# Designing a minibinder against a DUF7674 protein

The target is a DUF7674 domain-containing protein from *Dehalogenimonas etheniformans*.

Target sequence: MTYSEVISNFLISFPEFIEKAKLEETWWNPEKGDEPLLGVFFEDVVFPQMLESIKNKQNPELVKRLFEYFEDLIKAPVPFIREELRTSIMEAFGNDKIILRKARDLMGPESIKLSHEAEKSLGRE

Starting binder: NFTKEKIKELLEELDEIQKDLEEIEKSDDPAIREQAKILLNSLEKARPKVLPIFRKYRDEFPEFSKEELRELRRGIRIKKYYRPLKKYIAKR

Folding the sequences together gives this model.
Amino acid sequence: MTYSEVISNFLISFPEFIEKAKLEETWWNPEKGDEPLLGVFFEDVVFPQMLESIKNKQNPELVKRLFEYFEDLIKAPVPFIREELRTSIMEAFGNDKIILRKARDLMGPESIKLSHEAEKSLGRE
Amino acid sequence: NFTKEKIKELLEELDEIQKDLEEIEKSDDPAIREQAKILLNSLEKARPKVLPIFRKYRDEFPEFSKEELRELRRGIRIKKYYRPLKKYIAKR
């Protein structure tokens, strides 16, 4: 799976995000042949749902599947993916210490390592 | 916190990043070329939207709209995702 295939691969696994992906404008337009930035896609389309679900204890099965998907993606041989996830999702979870603690309870071991790397890179740990 | 100085610096940095990405796009590595092309496409869309925001600030004390703040943050995101590619720039 290449970098440019990740978004279509994600939307096959999580079709419930297709409508929100269409609403996020100039960074992602496959009809124009645009190649989106993965970090922006995950920050704008996926992370808000994860944040809401963690805050409100809603959709626990979806949240579990999302964290499992990211755990597998961190391990995948996709160019730049680990750095993209560190600087997008993991930094975003770290914006609130209470959310970060809750998110880490749902992370796999590679996601936890990456979360700590993100916090260290920002001087938060 | 977008001051006039920070927006000017962002525009200057995006110009430098564009030049660097054009050089990185010549890489022998297809993954690096692809990443540079994605960032160049994003920069092409962001830059014309940031410039009017800077001009607005020159003429009046601005309250930025939600859309203007989004475009400023996009410029910052391009900087953020460019950083891993810096090491592929030829020596200057």

Every structure and outcome here is a computational prediction, not an assay result.

## 1. Binder position 74

With phenylalanine in place of Arg74, would the binder lose grip on the target? No, its predicted grip tightens. Arginine rests against target Trp27, while phenylalanine reaches both Trp27 and Val40. An uncharged ring probably suits this hydrophobic patch better. This variant becomes the working design.

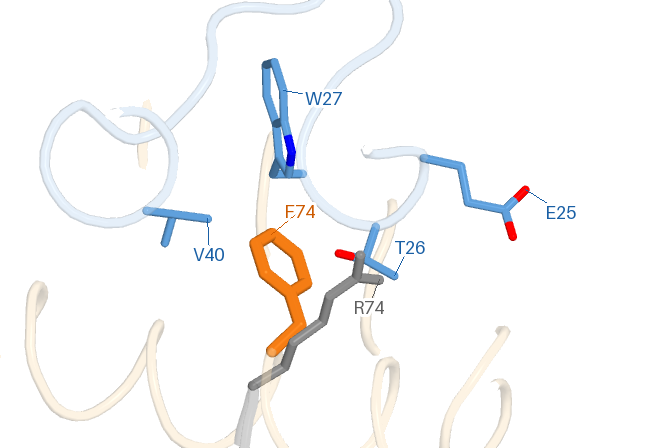
Phenylalanine in place of Arg74 near target Trp27 and Val40, with the old side chain gray, the new one orange and target residues blue. The close-ups each come from a single predicted structure, whose polar contacts are dashed; the description keeps to bonds found in a majority of the models.

## 2. Binder position 41

Does tyrosine in place of Asn41 outperform the working design? No, predicted binding is on par. Asparagine only grazes target Asp34 and Glu35, whereas tyrosine lies against both and hydrogen-bonds to Asp34. Extra contact with this acidic loop apparently adds little, so Asn41 stays.

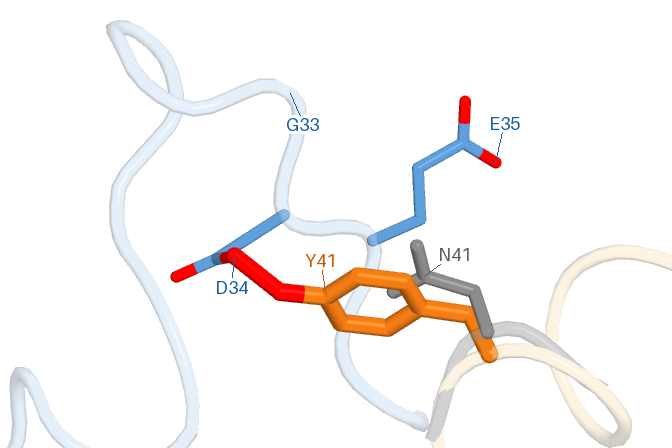
Tyrosine in place of Asn41, beside target Asp34 and Glu35.

## 3. Binder positions 70 and 74

With serine in place of Arg70 and tyrosine in place of Phe74, does the binder hold on as well? Yes, just as well in the model. Serine trades a salt bridge with target Glu25 for a hydrogen bond to Trp27. Tyrosine preserves the packing on target Trp27 and Val40, suggesting that either ring serves. Neither substitution is kept.

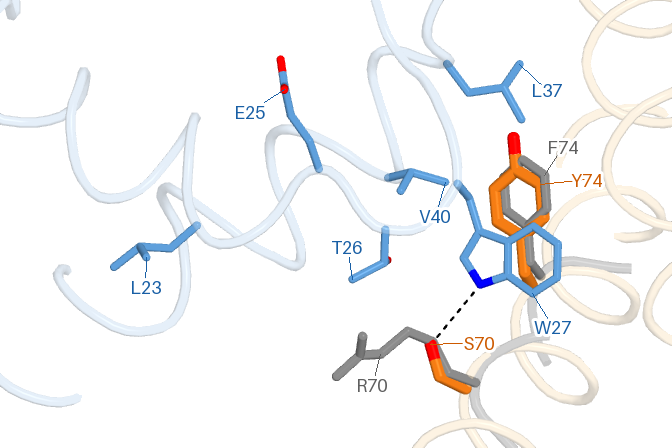
Serine in place of Arg70 and tyrosine in place of Phe74, near target Glu25, Trp27 and Val40.

## 4. Binder position 71

Would valine in place of Glu71 loosen the grip? No, the predicted grip stays about the same. Glutamate brushes target Thr26 and valine brushes Trp27, so neither seems close enough to matter. Glu71 remains.

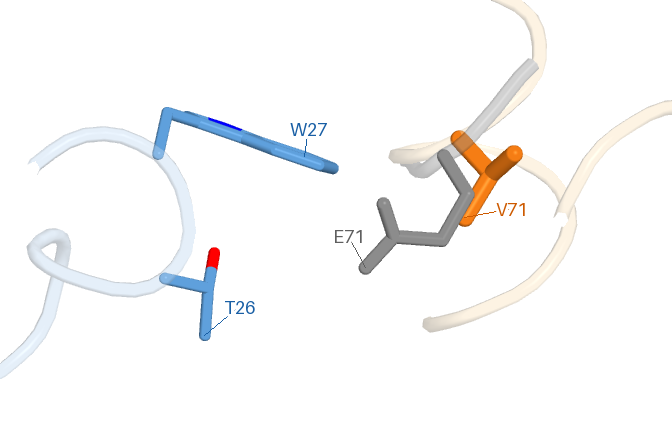
Valine in place of Glu71, with target Thr26 and Trp27.

## 5. Binder position 81

Does tryptophan in place of Tyr81 improve on the working design? No, it is predicted to underperform badly. Tyrosine nestles among target Leu37, Gly39, Val40 and Glu84, but with tryptophan the binder cannot be placed reliably. The larger double ring may not fit this site, and Tyr81 stays.

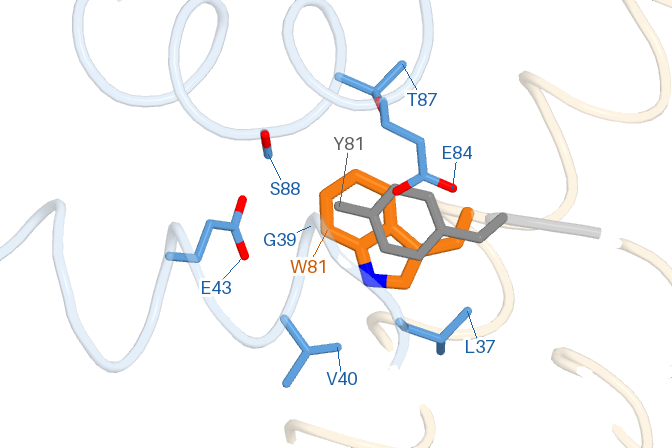
Tryptophan in place of Tyr81, among target Leu37, Gly39, Val40 and Glu84.

## 6. Binder position 84

With tyrosine in place of Pro84, does the binder hold on as well? Yes, about equally in the prediction. Tyrosine keeps proline's contact with target Glu83 and adds Thr87. However, binder Lys80 loses its salt bridge to target Glu43, and some packing shifts, so gains and losses may cancel. The variant is set aside.

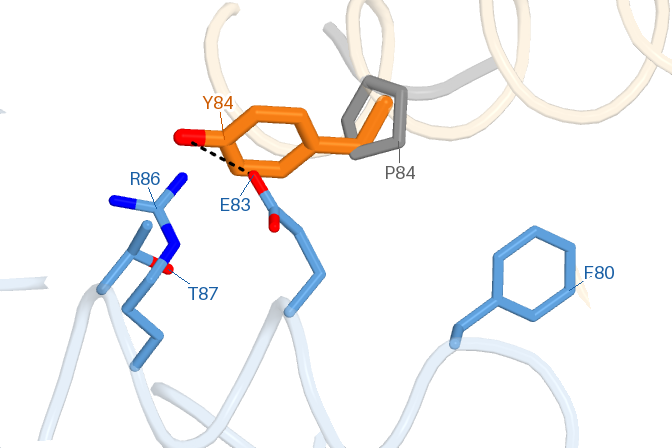
Tyrosine in place of Pro84, beside target Glu83 and Thr87.

## 7. Binder positions 35 and 41

Would isoleucine in place of Gln35, with histidine in place of Asn41, cost the binder its grip? No, the computed grip hardly changes. Isoleucine meets target Tyr3 and Phe80 just as glutamine does. Histidine hydrogen-bonds to target Asp34, a bond that also brought no evident benefit in variant 2. Neither is adopted.

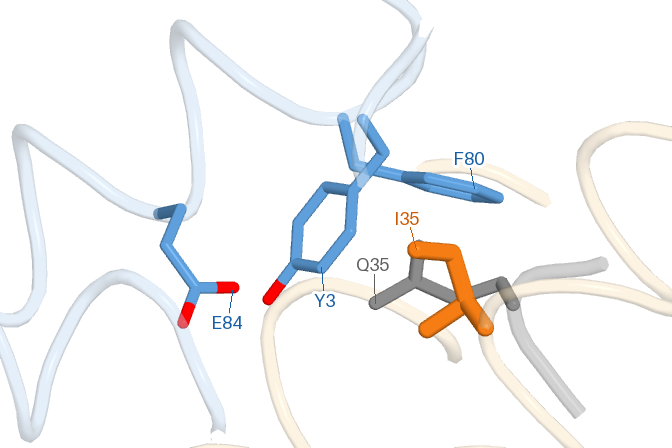
Isoleucine in place of Gln35, with target Tyr3, Phe80 and Glu84.

## 8. Binder position 71

Is asparagine in place of Glu71 an improvement? No, predicted performance is level. The faint contact with target Thr26 disappears without evident cost, again suggesting a peripheral position. The working design is unchanged.

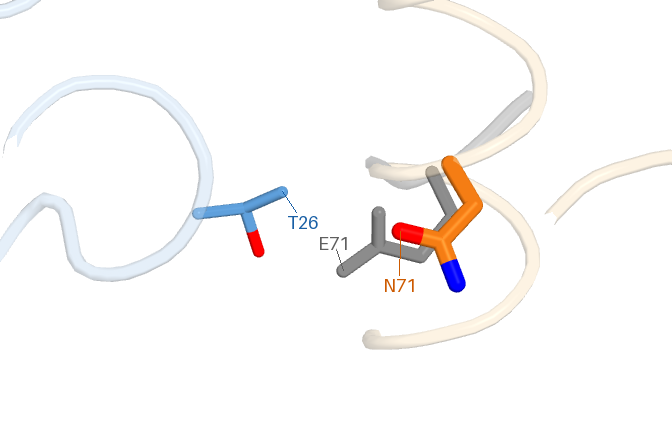
Asparagine in place of Glu71, with target Thr26.

## 9. Binder position 89

With valine in place of Ile89, does the binder hold on as before? Yes, the modelled hold is similar. Neither side chain makes lasting contact with the target, which probably explains why shortening it matters little. Ile89 stays.

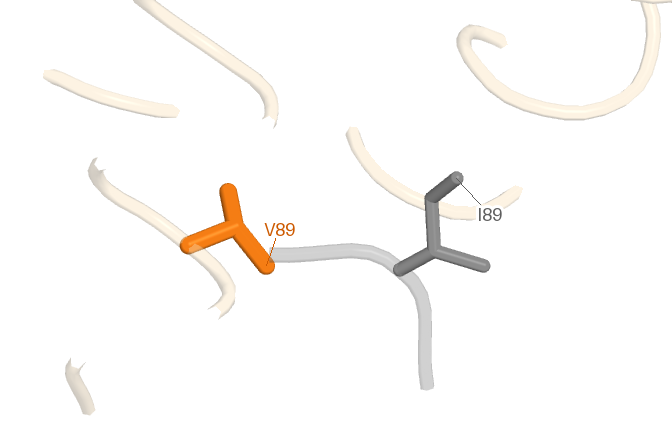
Valine in place of Ile89, with the old binder laid onto the new pose and no target residue close enough to draw.

## 10. Binder positions 80 and 85

Would glutamate in place of Lys80, with asparagine in place of Leu85, weaken the grip? Yes, the predicted grip loosens sharply. Lysine pairs with target Glu43 and both touches Thr87 and hydrogen-bonds to its backbone, while leucine lies against target Phe80. The variant has no dependable binding arrangement. Charge repulsion, lost hydrophobic packing or both could be responsible, and the pair is dropped.

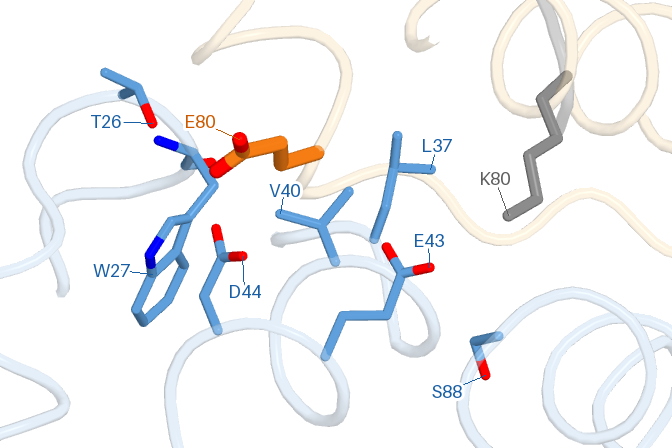
Glutamate in place of Lys80, laid onto the earlier design's pose near target Glu43 and Asp44.

## 11. Binder positions 31 and 77

Do phenylalanine in place of Ala31 and tyrosine in place of Arg77 beat the working design? No, the variant is predicted to underperform. Alanine sits against target Pro79, and arginine touches Val40 while forming salt bridges with Glu43 and Asp44. With both rings present, the binder's placement becomes uncertain. Either may crowd its site, and neither is kept.

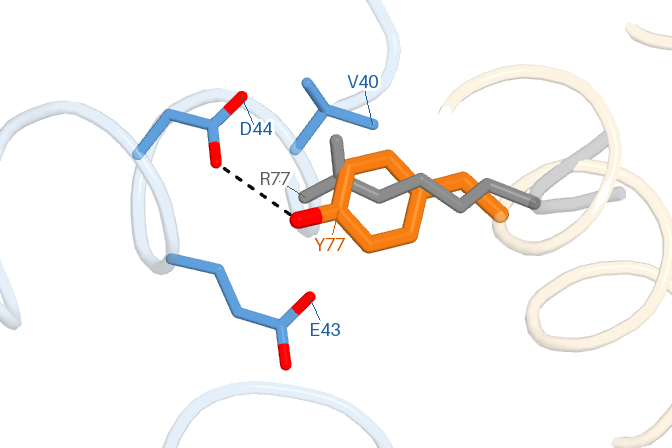
Tyrosine in place of Arg77, near target Val40, Glu43 and Asp44.

## 12. Binder positions 32 and 70

With leucine in place of both Ile32 and Arg70, does the binder hold on as well? No, far less well in the prediction. Isoleucine skims target Phe80 and arginine pairs with Glu25, but the variant yields no trustworthy complex. Variant 3 gave up that salt bridge without net harm, so these contacts do not readily explain the drop. Both substitutions are discarded.

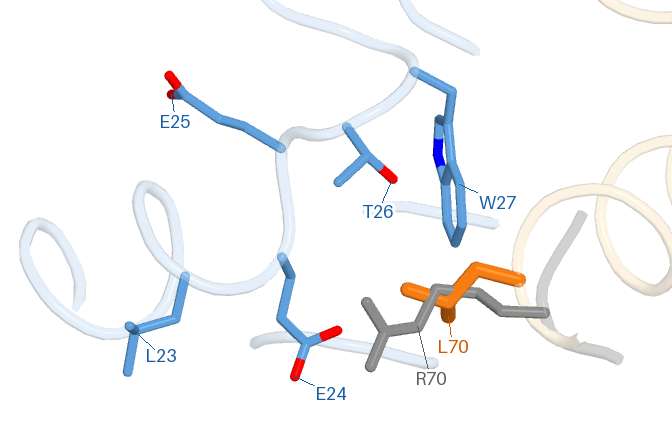
Leucine in place of Arg70, near target Glu24, Glu25 and Trp27.

## 13. Binder positions 77 and 81

Would phenylalanine in place of Arg77, with tryptophan in place of Tyr81, loosen the grip? Yes, the model predicts a large loss. Phenylalanine cannot reproduce arginine's salt bridges to target Glu43 and Asp44, and no reliable arrangement emerges. Yet tryptophan alone was very damaging in variant 5, so this says little about phenylalanine. The pair is abandoned.

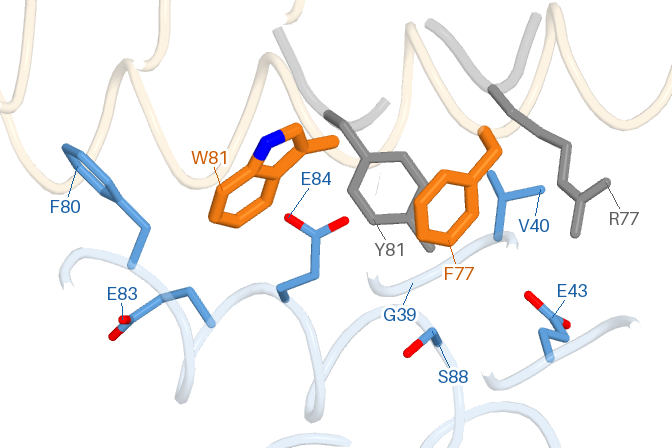
Phenylalanine in place of Arg77 and tryptophan in place of Tyr81, near target Gly39, Val40, Glu43 and Glu84.

## 14. Binder positions 84 and 85

Do methionine in place of Pro84 and phenylalanine in place of Leu85 outperform the working design? Yes, predicted binding improves. Methionine extends proline's contact with target Glu83 to Glu84, while phenylalanine takes over leucine's packing against target Phe80. Binder Tyr81 also gains target Thr87, and binder Tyr88 gains Glu83. Fuller packing along this target helix is a plausible cause, though the credit cannot be divided. Both enter the working design.

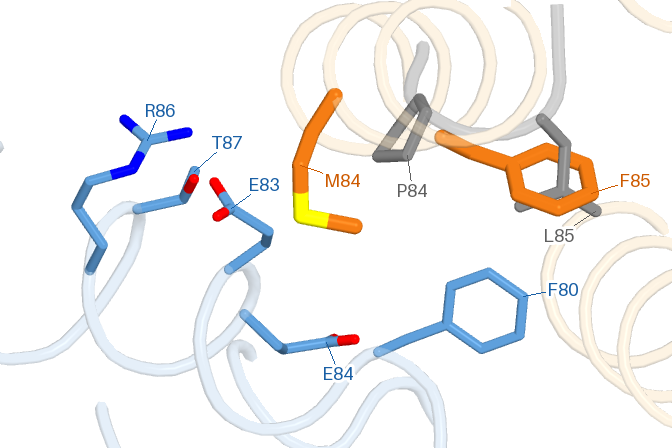
Methionine in place of Pro84 and phenylalanine in place of Leu85, with target Phe80, Glu83 and Glu84.

## 15. Binder positions 35 and 70

With tyrosine in place of Gln35 and lysine in place of Arg70, does the binder hold on as well? Yes, and the model has it holding better. Tyrosine retains glutamine's contacts with target Tyr3 and Phe80, adding packing and a hydrogen bond with Glu84. Arginine's contacts with target Glu25 give way to a lysine salt bridge with Glu24 and packing on Trp27. Either change could be helping, and both are carried forward.

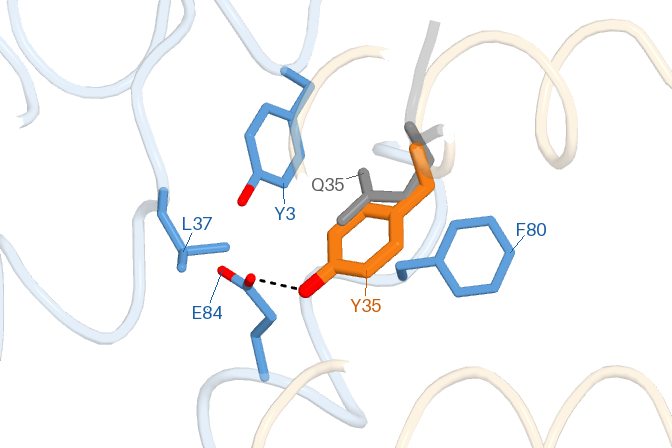
Tyrosine in place of Gln35, with target Tyr3, Phe80 and Glu84.

## 16. Binder positions 49 and 80

Would isoleucine in place of Lys49, with arginine in place of Lys80, reduce the grip? Yes, the computed grip loosens. Position 49 merely shifts from grazing target Thr26 to grazing Trp27. Arginine keeps the salt bridge to target Glu43 but exchanges packing on Thr87 for a hydrogen bond to its backbone. These small differences leave the loss unexplained, and both lysines stay.

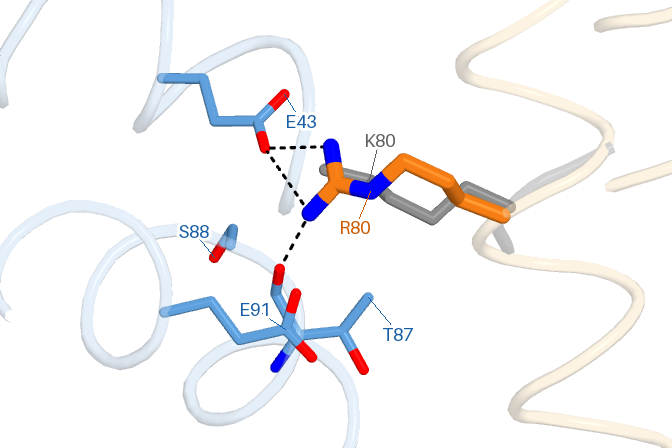
Arginine in place of Lys80, with target Glu43 and Thr87.

## 17. Binder positions 38 and 84

Are leucine in place of Ile38 and isoleucine in place of Met84 an advance? No, predicted binding falls steeply. Position 38 keeps target Tyr3 but trades Leu37 for Glu35. Position 84 keeps target Thr87 but loses Glu83 and Glu84, while binder Tyr81 loses its hydrogen bond to target Glu43. Side-chain shape seems to matter, though either substitution could be responsible. Neither is retained.

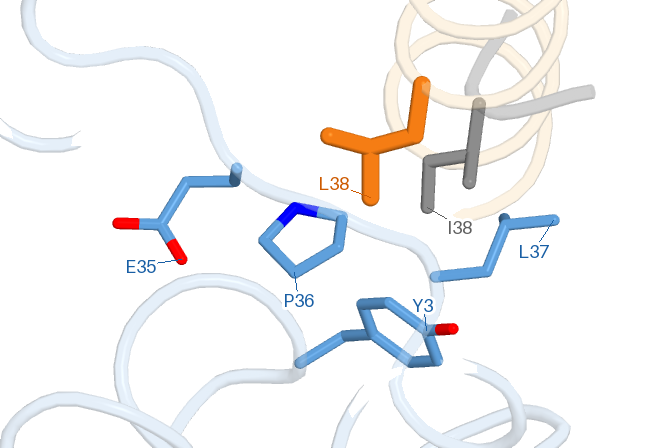
Leucine in place of Ile38, near target Tyr3, Glu35 and Leu37.

## 18. Binder position 42

With histidine in place of Ser42, does the binder hold on as well? Yes, about as well by prediction. Serine scarcely reaches target Leu37, whereas histidine meets Trp27, Pro36 and Leu37 and hydrogen-bonds to the Leu37 backbone. Binder Lys70 loses its salt bridge to target Glu24, perhaps offsetting the gain. Ser42 remains.

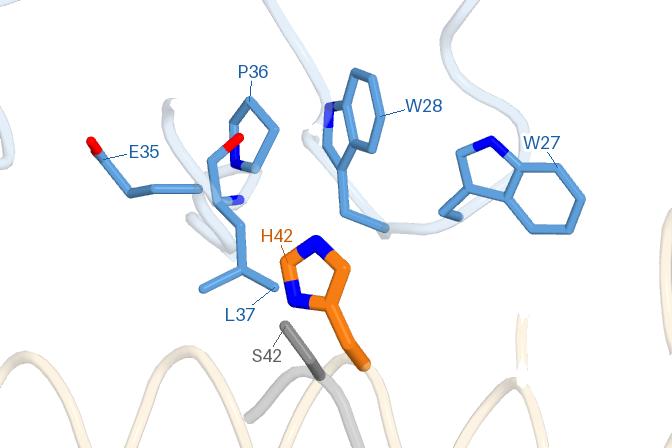
Histidine in place of Ser42, among target Trp27, Pro36 and Leu37.

## 19. Binder position 77

Would glutamine in place of Arg77 loosen the grip? No, the predicted grip tightens. Glutamine still touches target Val40, though without arginine's backbone hydrogen bond, and replaces the salt bridges to Glu43 and Asp44 with hydrogen bonds. Binder Arg73 now pairs with target Asp44. The shorter polar side chain may satisfy both acids while letting a neighbor supply the charge. This substitution is kept.

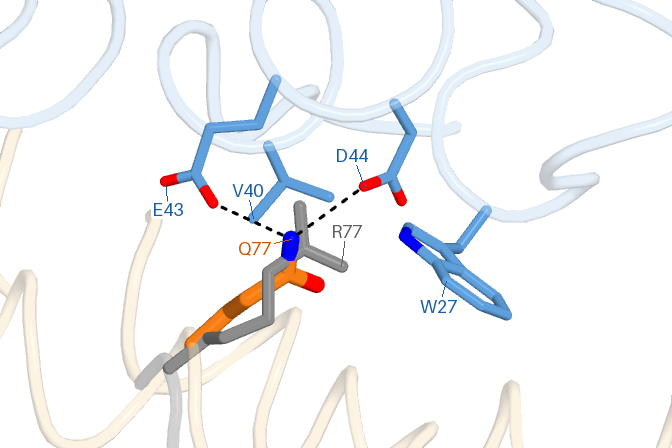
Glutamine in place of Arg77, with target Val40, Glu43 and Asp44.

## What this target wants

Variant 19 is the best design overall, carrying Tyr35, Lys70, Phe74, Gln77, Met84 and Phe85. It is predicted to bind far better than the starting binder, with a confidently modelled interface.

Final binder: NFTKEKIKELLEELDEIQKDLEEIEKSDDPAIREYAKILLNSLEKARPKVLPIFRKYRDEFPEFSKEELKELRFGIQIKKYYRMFKKYIAKR

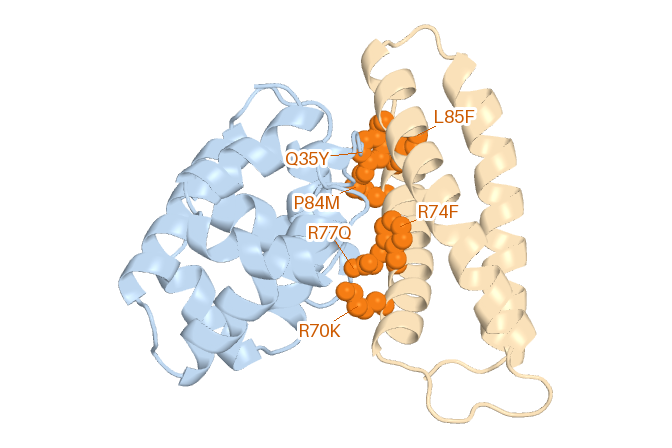
The final complex, with the target pale blue, the binder pale orange and side chains that differ from the start as orange spheres.

The predictions favor close packing from two binder helices. On one, Tyr35 and Ile38 cover target Tyr3 and Leu37, with the tyrosine also reaching Phe80 and Glu84. On the other, position 74 wants an aromatic ring against target Trp27 and Val40, and Tyr81 fits between two target helices. Flexible Met84 and aromatic Phe85, favored as a pair, cover target Phe80, Glu83, Glu84 and Thr87.

For the target's acidic Glu43 and Asp44, the predictions favor hydrogen-bonding glutamine at binder position 77, with positive charge from Arg73 and Lys80. Lys70, gained together with Tyr35, sits by target Glu24. The substitutions tried at binder positions 41, 42, 71 and 89 offer little.

The clearest thing to avoid is tryptophan at position 81. The predictions also disfavor variants with rings at 77, replacements for Lys80, leucine at both 32 and 70, or leucine at 38 with isoleucine at 84, although each of these was seen only in a paired substitution.